Scientist: An aspartate sits in a target loop, right beside a lysine. What protein is this site on?

Colleague: An HTH dtxR-type domain-containing protein from unclassified Lachnospiraceae, possibly just one domain of it. All structures and binding effects here are computed and would need experiments to confirm them.

Scientist: The target sequence is: MKKKKSVEDYLKTVYILSKNKDVHGADIARAIGVSRPTVCVSLKALEEEGYILMDDAREVHLTEKGLQIAEETYERHNTLC

The starting antibody Fv is: VH: EVQLVESGGGLVQPKGSLKLSCAASGFLFSYNDMNWVRQAPGKGLEWVARINSKVYSYVTYYADSVKDRFTISRDDSQSMLYLQMNNLKTEDTAMYYCVRGGGAYWGQGTSVTVSS VL: DIQMTQSPASLSASVGETVTITCRASGNIDKNLAWFQQKQGKSPQLLVYNAEDLEDGVPSRFSGSGSGTQYSLKINSLQPEDFGSYYCQHTLYPPYTFGGGTKLEIK

The two are predicted to dock like this:
């Protein structure tokens, strides 16, 4: 439960930020309010699970798998609010 | 190895049209937002346009100086970025660069000269 | 739209000196700022992203800093290969405007 919520929070954050800018771990750390090392560990796990891709410039990209979760999480939040 | 190779520049008269291409290789093109940036001779850099990746529905953005005259587009199956330039003006004379995402990779540029 | 004001427009310094180039944004860009180096006749190269993060392969004598509307690029112990033009660019939201550039001349 906590692990899935944390995954959803990361993917939603990438989704929101990526609409306007290139996203790095530091951007996610600021948006979520956690340390850069914590973000680094979480992003590696998300990449291994196929939710994101980190490129050779350390930019974070959603995969289609990650987008599905990010969009559903974003829509659920907006609908309930 | 990431490569971005621009082509399609040349000499064109005012009010003419030109289409630039950028061939991309060495990375997953469809995951990356792409930009055109230009530099007039002896001048600074000017951002021209951006197109988002497939995940963000290919949304496009333009500098005011080129809006309604230029169209950015992409073909992910061929890893190609394009810039259709219509109603060209002398102030569009510049080196045009293909730029991946946040600017870690730039092509070598293609030169456009708009002159009567 | 956010405008970037870069200073100085040109700068002369000797090898071994430390120089600082500044950019001011017309509104808060929250560290969404990149620095580029362009050598004569070449494409620009990314030095710093997100105001303070060094791109891989960039020498550690380069450093970026700043927050809000005020940002700086510092070059310690200038080397002959550091001459050229430097540009800041905000990366917050479109239009992604560049500063006017700084021409750095060594000697």
């Amino acid at each position: 439960m906590k692990k899935k919520k944390s995954v959803e929070d990361y993917l939603k954050t990438v989704y929101i930020l990526s609409k306007n800018k290139d996203v790095h771990g530091a951007d996610i750390a600021r948006a979520i309010g956690v340390s850069r090392p914590t973000v680094c560990v979480s992003l590696k796990a998300l990449e291994e699970e196929g939710y994101i891709l980190m490129d050779d410039a350390r930019e974070v990209h959603l995969t289609e798998k990650g987008l599905q979760i990010a969009e559903e999480t974003y829509e659920r939040h907006n609908t309930l609010c | 190895e990431v490569q971005l190779v621009e082509s399609g520049g040349g000499l064109v008269q005012p009010k003419g049209s030109l289409k630039l291409s950028c061939a991309a290789s060495g990375f997953l093109f469809s995951y990356n937002d792409m930009n055109w940036v230009r530099q007039a001779p002896g001048k600074g850099l000017e951002w021209v346009a951006r197109i988002n990746s497939k995940v963000y529905s290919y949304v496009t953005y333009y500098a005011d100086s080129v809006k309604d005259r230029f169209t950015i587009s992409r073909d992910d199956s061929q890893s190609m970025l394009y810039l259709q330039m219509n109603n060209l003006k002398t102030e569009d004379t510049a080196m045009y660069y293909c730029v991946r995402g946040g600017g870690a990779y730039w092509g070598q540029g293609t030169s456009v000269t708009v002159s009567s | 739209d956010i405008q970037m004001t870069q200073s100085p427009a040109s700068l002369s310094a000797s090898v071994g000196e430390t120089v600082t180039i500044t950019c001011r944004a017309s509104g808060n860009i929250d560290k969404n700022l990149a620095w580029f180096q362009q050598k004569q006749g070449k494409s620009p190269q990314l030095l710093v992203y997100n105001a303070e993060d060094l791109e891989d392969g960039v020498p550690s004598r380069f450093s970026g800093s700043g927050s809000g509307t005020q940002y700086s690029l510092k070059i310690n112990s200038l080397q002959p290969e550091d001459f050229g033009s430097y540009y800041c660019q905000h990366t917050l939201y479109p239009p992604y405007t560049f500063g006017g550039g700084t021409k750095l001349e060594i000697k």

H: and L: mark its heavy and light chains, numbered sequentially along each, and unprefixed residues are the target's. What does H:R50K do in CDR-H2?

Colleague: Predicted affinity falls sharply. H:Arg50 forms a salt bridge with that aspartate, Asp22, whereas the lysine design has no reliable pose. The charge is conserved, so arginine's reach or broad guanidinium group probably matters. The start remains our reference, the best design so far.

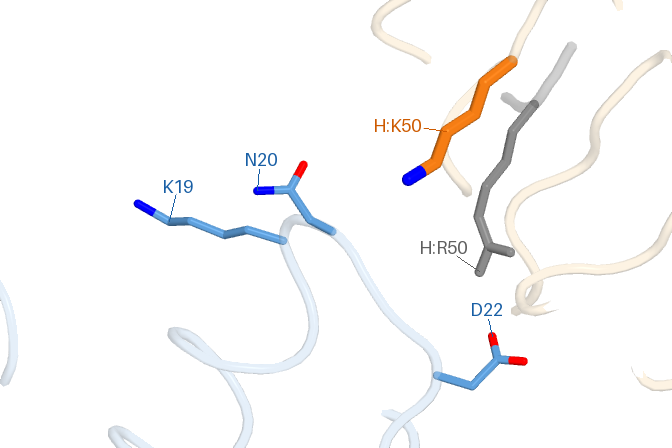
H:R50K near target Lys19, Asn20 and Asp22, with the old side chain gray, the new one orange and target residues blue. In every panel, a dashed line is a polar contact in that particular model; the description keeps to bonds found in a majority of the models.

Scientist: And H:V55Y in CDR-H2 with the framework replacement L:Y49K?

Colleague: The modelled interface deteriorates badly. In the reference, H:Val55 rests against Leu62 and Leu67, while L:Tyr49 contacts His24 and hydrogen-bonds to Arg58. No convincing pose remains. Crowding by the new tyrosine or repulsion between lysine and Arg58 could be responsible.

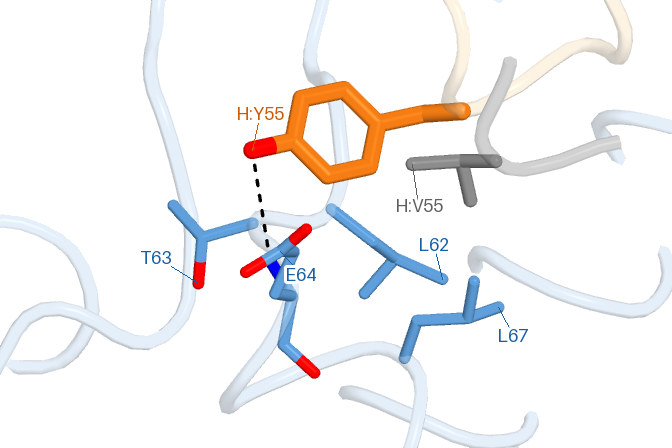
H:V55Y with target Leu62, Thr63, Glu64 and Leu67.

Scientist: What about H:N32K in CDR-H1?

Colleague: It is predicted to destabilize the complex. The asparagine only grazes Asp55, Glu59 and His61. Lysine makes salt bridges to Asp22 and Glu59, but in a different pose, so these may come at the expense of the original fit.

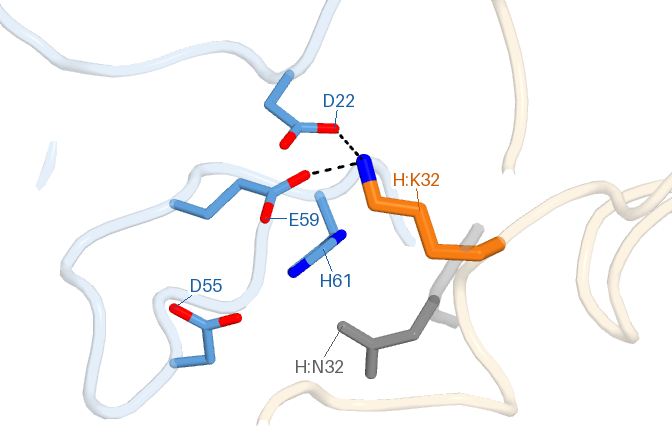
H:N32K with target Asp22, Asp55, Glu59 and His61.

Scientist: Suppose we combine H:N32H with H:Y56L in CDR-H2.

Colleague: Predicted affinity rises, and this becomes the reference. The histidine ring lies against Asp55 and His61, plausibly filling space that asparagine leaves open. Leucine keeps the tyrosine's contact with Ser18 but gives up the hydrogen bond to it and the packing on Tyr15. Neither replacement can be credited alone.

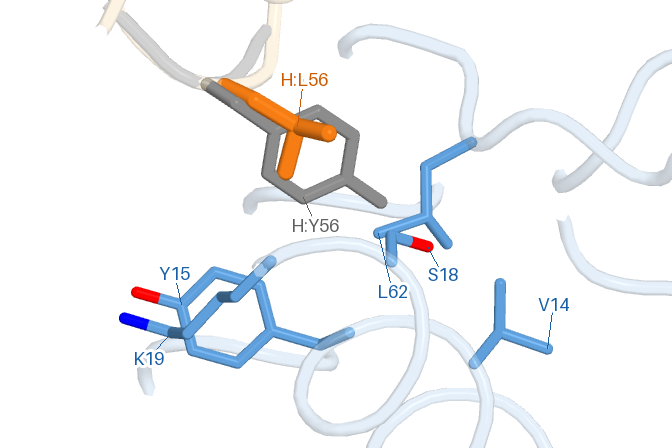
H:Y56L with target Val14, Tyr15, Ser18, Lys19 and Leu62.

Scientist: How does H:V55P fare with H:G102F in CDR-H3?

Colleague: The pair is predicted to destabilize the complex severely. H:Val55 normally touches Leu67, and the H:Gly102 backbone hydrogen-bonds to Asp22 and Glu59. The design cannot be placed with confidence. Proline may distort its loop, or phenylalanine may lack room.

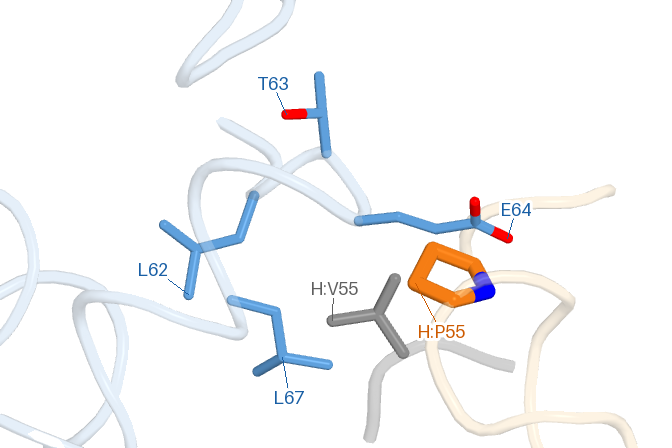
H:V55P with target Leu62, Thr63, Glu64 and Leu67.

Scientist: And H:N52D in CDR-H2 with L:T91Y in CDR-L3?

Colleague: Predicted affinity drops steeply. The original residues only brush Lys19 and Lys21, respectively, yet the design has no dependable pose. Those faint contacts don't explain it, though added charge or bulk might.

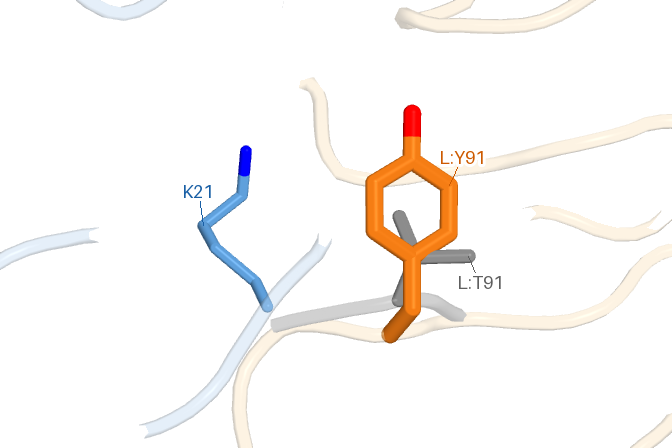
L:T91Y, overlaid on the reference pose, with target Lys21.

Scientist: What comes of L:E55D in CDR-L2 plus L:L92N in CDR-L3?

Colleague: The modelled interface improves, and both carry forward. Neither acid at L:55 has a steady target contact, and L:92 stays at the fringe of Asn20 and Lys21. The salt bridge from H:Lys54 to Glu64 even disappears, so the contacts leave this gain unexplained.

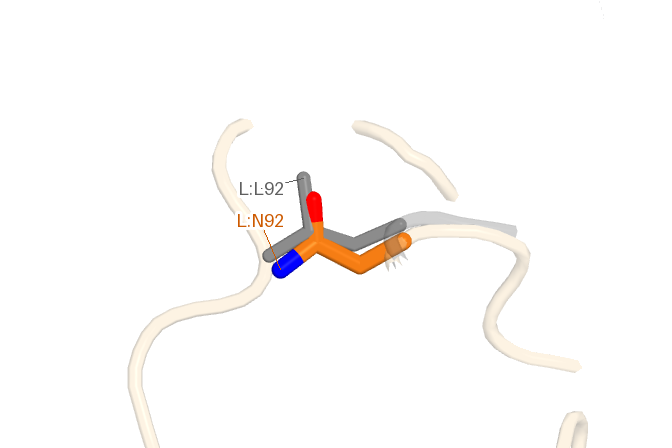
L:L92N, with no target residue close enough to draw.

Scientist: What does L:N32D do in CDR-L1?

Colleague: There is a large fall in predicted affinity. L:Asn32 lies against Lys21 and hydrogen-bonds to it. Aspartate makes a salt bridge there, but also sits close to Asp27, which loses its hydrogen bond from L:Asn50. Repulsion seems to outweigh the new attraction.

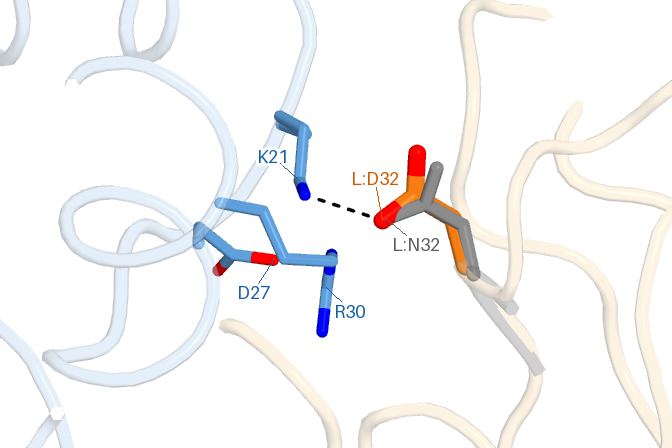
L:N32D with target Lys21, Asp27 and Arg30.

Scientist: And H:N52Q?

Colleague: It is predicted to stabilize the complex and becomes the reference. Asparagine hardly reaches Lys19, while glutamine hydrogen-bonds to the backbone of Ser18 and Lys19. The extra methylene apparently brings the neutral amide within range.

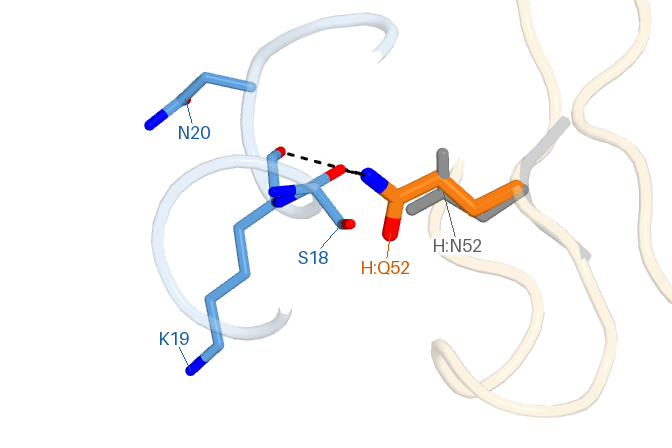
H:N52Q with target Ser18, Lys19 and Asn20.

Scientist: What happens with H:G101R in CDR-H3?

Colleague: The modelled interface deteriorates greatly. Glycine skims Asp22 and Glu59. Arginine presses against Lys21 and Asp22, bonds to the Ser18 and Lys21 backbone, and pairs with Glu59. However, the H:Arg50 bridge to Asp22 is lost, as is a hydrogen bond from H:Tyr31 to Glu64. The newcomer seems to displace more valuable contacts.

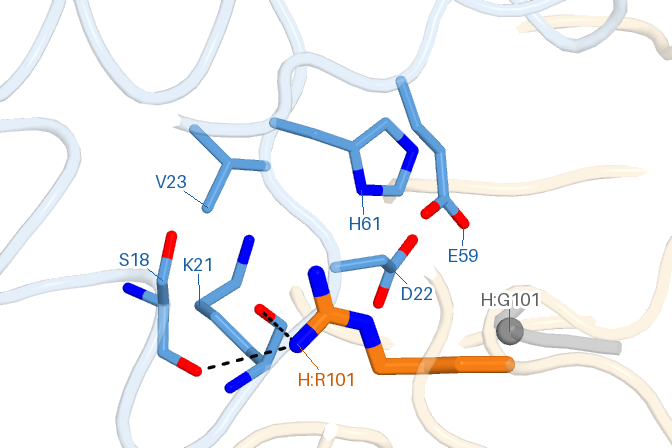
H:G101R with target Ser18, Lys21, Asp22, Val23, Glu59 and His61.

Scientist: Take H:D33F in CDR-H1 with L:D53P in CDR-L2.

Colleague: Predicted affinity falls a long way. Phenylalanine removes a negative charge near Asp22 and packs against it and Lys21, but proline forfeits the salt bridge to Arg36. H:Arg50 also loses Asp22, H:Gly102 loses Glu59, and H:Tyr31 loses Glu64. Regained contacts with Glu64 through H:Lys54 and Tyr15 through H:Leu56 evidently don't compensate.

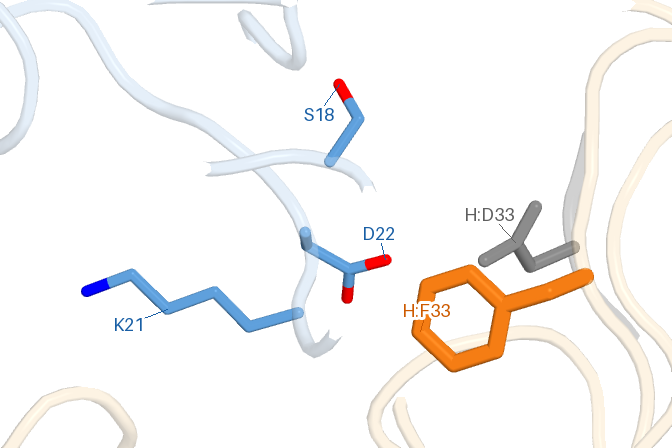
H:D33F with target Ser18, Lys21 and Asp22.

Scientist: What about H:G102N alone?

Colleague: That is predicted to destabilize the complex strongly. Asparagine touches Asp22 and keeps the backbone bond to it, but the one to Glu59 goes, along with the H:Tyr31 bond to Glu64. This close approach may leave little room for a side chain, consistent with the phenylalanine design.

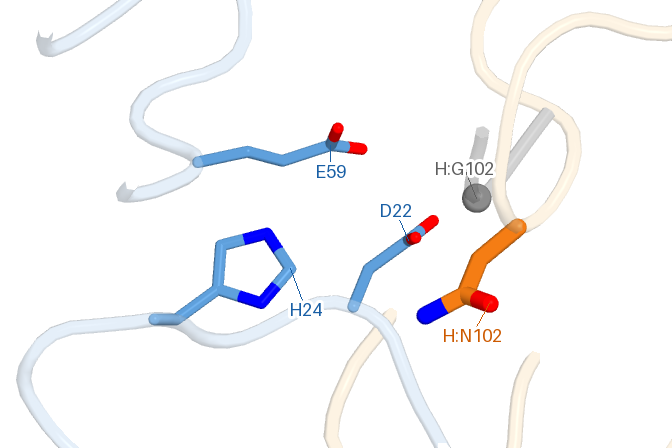
H:G102N with target Asp22, His24 and Glu59.

Scientist: And H:D33N?

Colleague: The modelled interface improves, giving a new reference. Aspartate puts a like charge beside Asp22, whereas asparagine hydrogen-bonds to it. Repulsion likely becomes attraction with almost no change in size, something phenylalanine cannot offer.

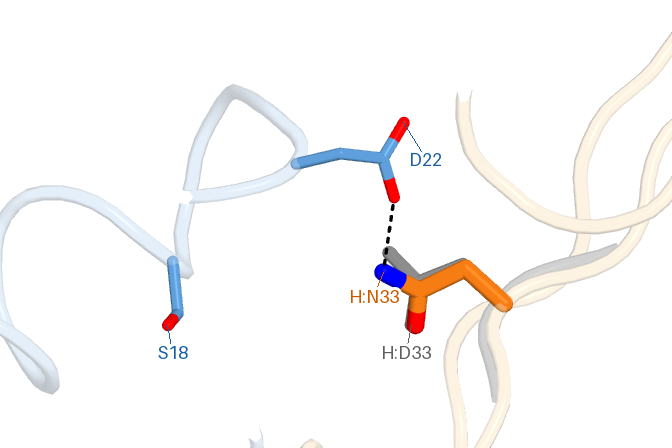
H:D33N with target Ser18 and Asp22.

Scientist: How about H:Y31N in CDR-H1 with H:G101V?

Colleague: Predicted affinity falls heavily. Asparagine preserves the backbone bond to His61 but loses tyrosine's packing across Leu53, His61 and Thr63 and its bond to Glu64. Valine now presses on Asp22. L:Tyr49 and L:Asp55 gain contacts with Arg58, but the missing ring, crowding at H:101, or both probably cost more.

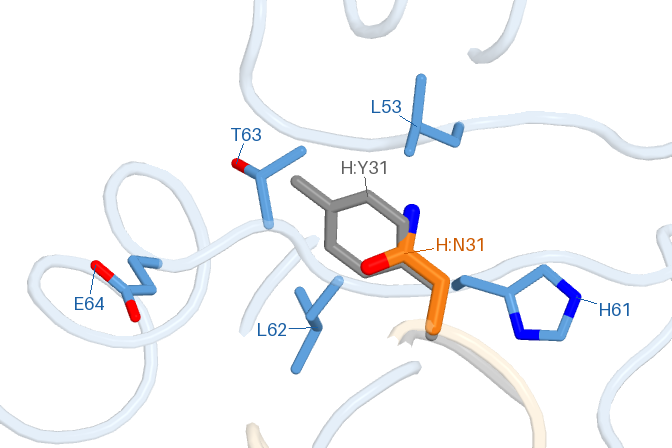
H:Y31N with target Leu53, His61, Leu62, Thr63 and Glu64.

Scientist: And H:Q52E together with L:T91L?

Colleague: The modelled interface deteriorates. Glutamate loses both bonds to the Ser18 and Lys19 backbone, perhaps because it cannot donate hydrogen bonds as glutamine does. Leucine, like threonine, scarcely meets Lys21. L:Tyr49 gains a bond to Arg58 while L:Asn50 loses its bond to Asp27. Both designs with an acid at H:52 also alter L:91, so the cause is uncertain.

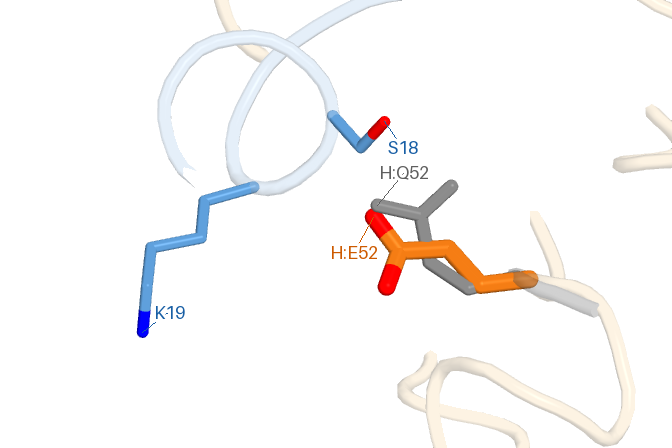
H:Q52E with target Ser18 and Lys19.

Scientist: What do H:H32Q and H:V55I do together?

Colleague: Predicted affinity is essentially unchanged, so the reference stays. Glutamine trades histidine's packing on Asp55 and His61 for a hydrogen bond to Asp55. Isoleucine keeps valine's contacts with Glu64 and Leu67 and adds Leu62. Both may be tolerated, or their effects may cancel.

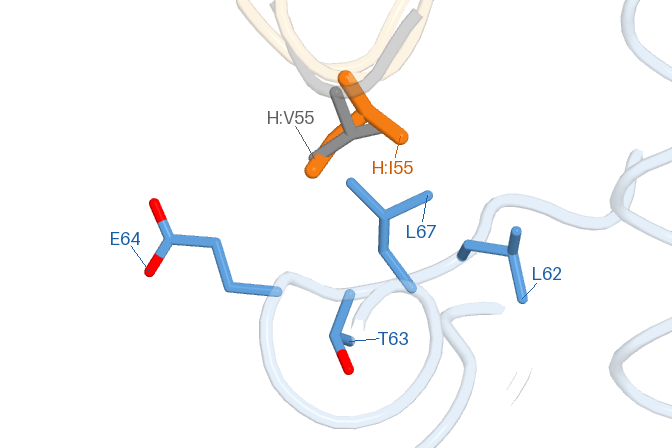
H:V55I with target Leu62, Thr63, Glu64 and Leu67.

Scientist: And L:D30V in CDR-L1 with L:Y49V?

Colleague: The modelled interface holds about level, and neither is adopted. Either residue at L:30 only grazes Arg30. Valine at L:49 gives up most of the contact with His24, suggesting that the tyrosine ring is dispensable in this setting.

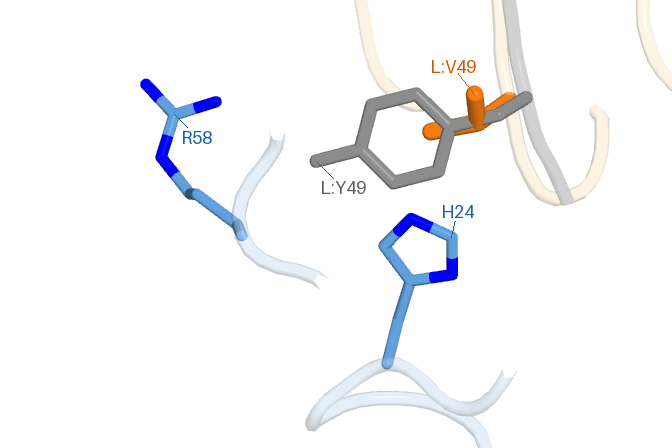
L:Y49V with target His24 and Arg58.

Scientist: Which design comes out best overall?

Colleague: The one carrying H:N32H, H:D33N, H:N52Q, H:Y56L, L:E55D and L:L92N. Its predicted affinity is far above the start's, and its interface is modelled with confidence.

Its sequence is: VH: EVQLVESGGGLVQPKGSLKLSCAASGFLFSYHNMNWVRQAPGKGLEWVARIQSKVLSYVTYYADSVKDRFTISRDDSQSMLYLQMNNLKTEDTAMYYCVRGGGAYWGQGTSVTVSS VL: DIQMTQSPASLSASVGETVTITCRASGNIDKNLAWFQQKQGKSPQLLVYNAEDLDDGVPSRFSGSGSGTQYSLKINSLQPEDFGSYYCQHTNYPPYTFGGGTKLEIK

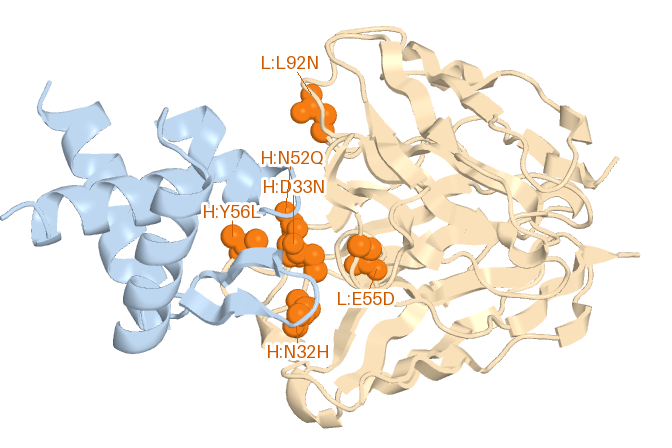
The whole final complex, with the target pale blue, the binder pale orange and side chains that differ from the start as orange spheres.

Scientist: So what does this target want from a binder?

Colleague: The predictions favor surrounding Asp22 with arginine at H:50, a neutral amide at H:33 and glycines at H:101 and H:102. They favor glutamine at H:52 to reach the Ser18 and Lys19 backbone, and neutral asparagine at L:32 between Lys21 and Asp27.

Evidence from paired replacements is less certain, but supports tyrosine at H:31 over Leu53, His61 and Thr63, histidine or glutamine at H:32, and valine or isoleucine at H:55 near Leu67. The best model also keeps salt bridges from H:Arg100 to Asp55 and Asp56, L:Asp53 to Arg36, and L:Asp56 to Arg58.

The predictions argue against acids next to Asp22 or Asp27, side chains on those two glycines, and new salt bridges that disturb the existing fit.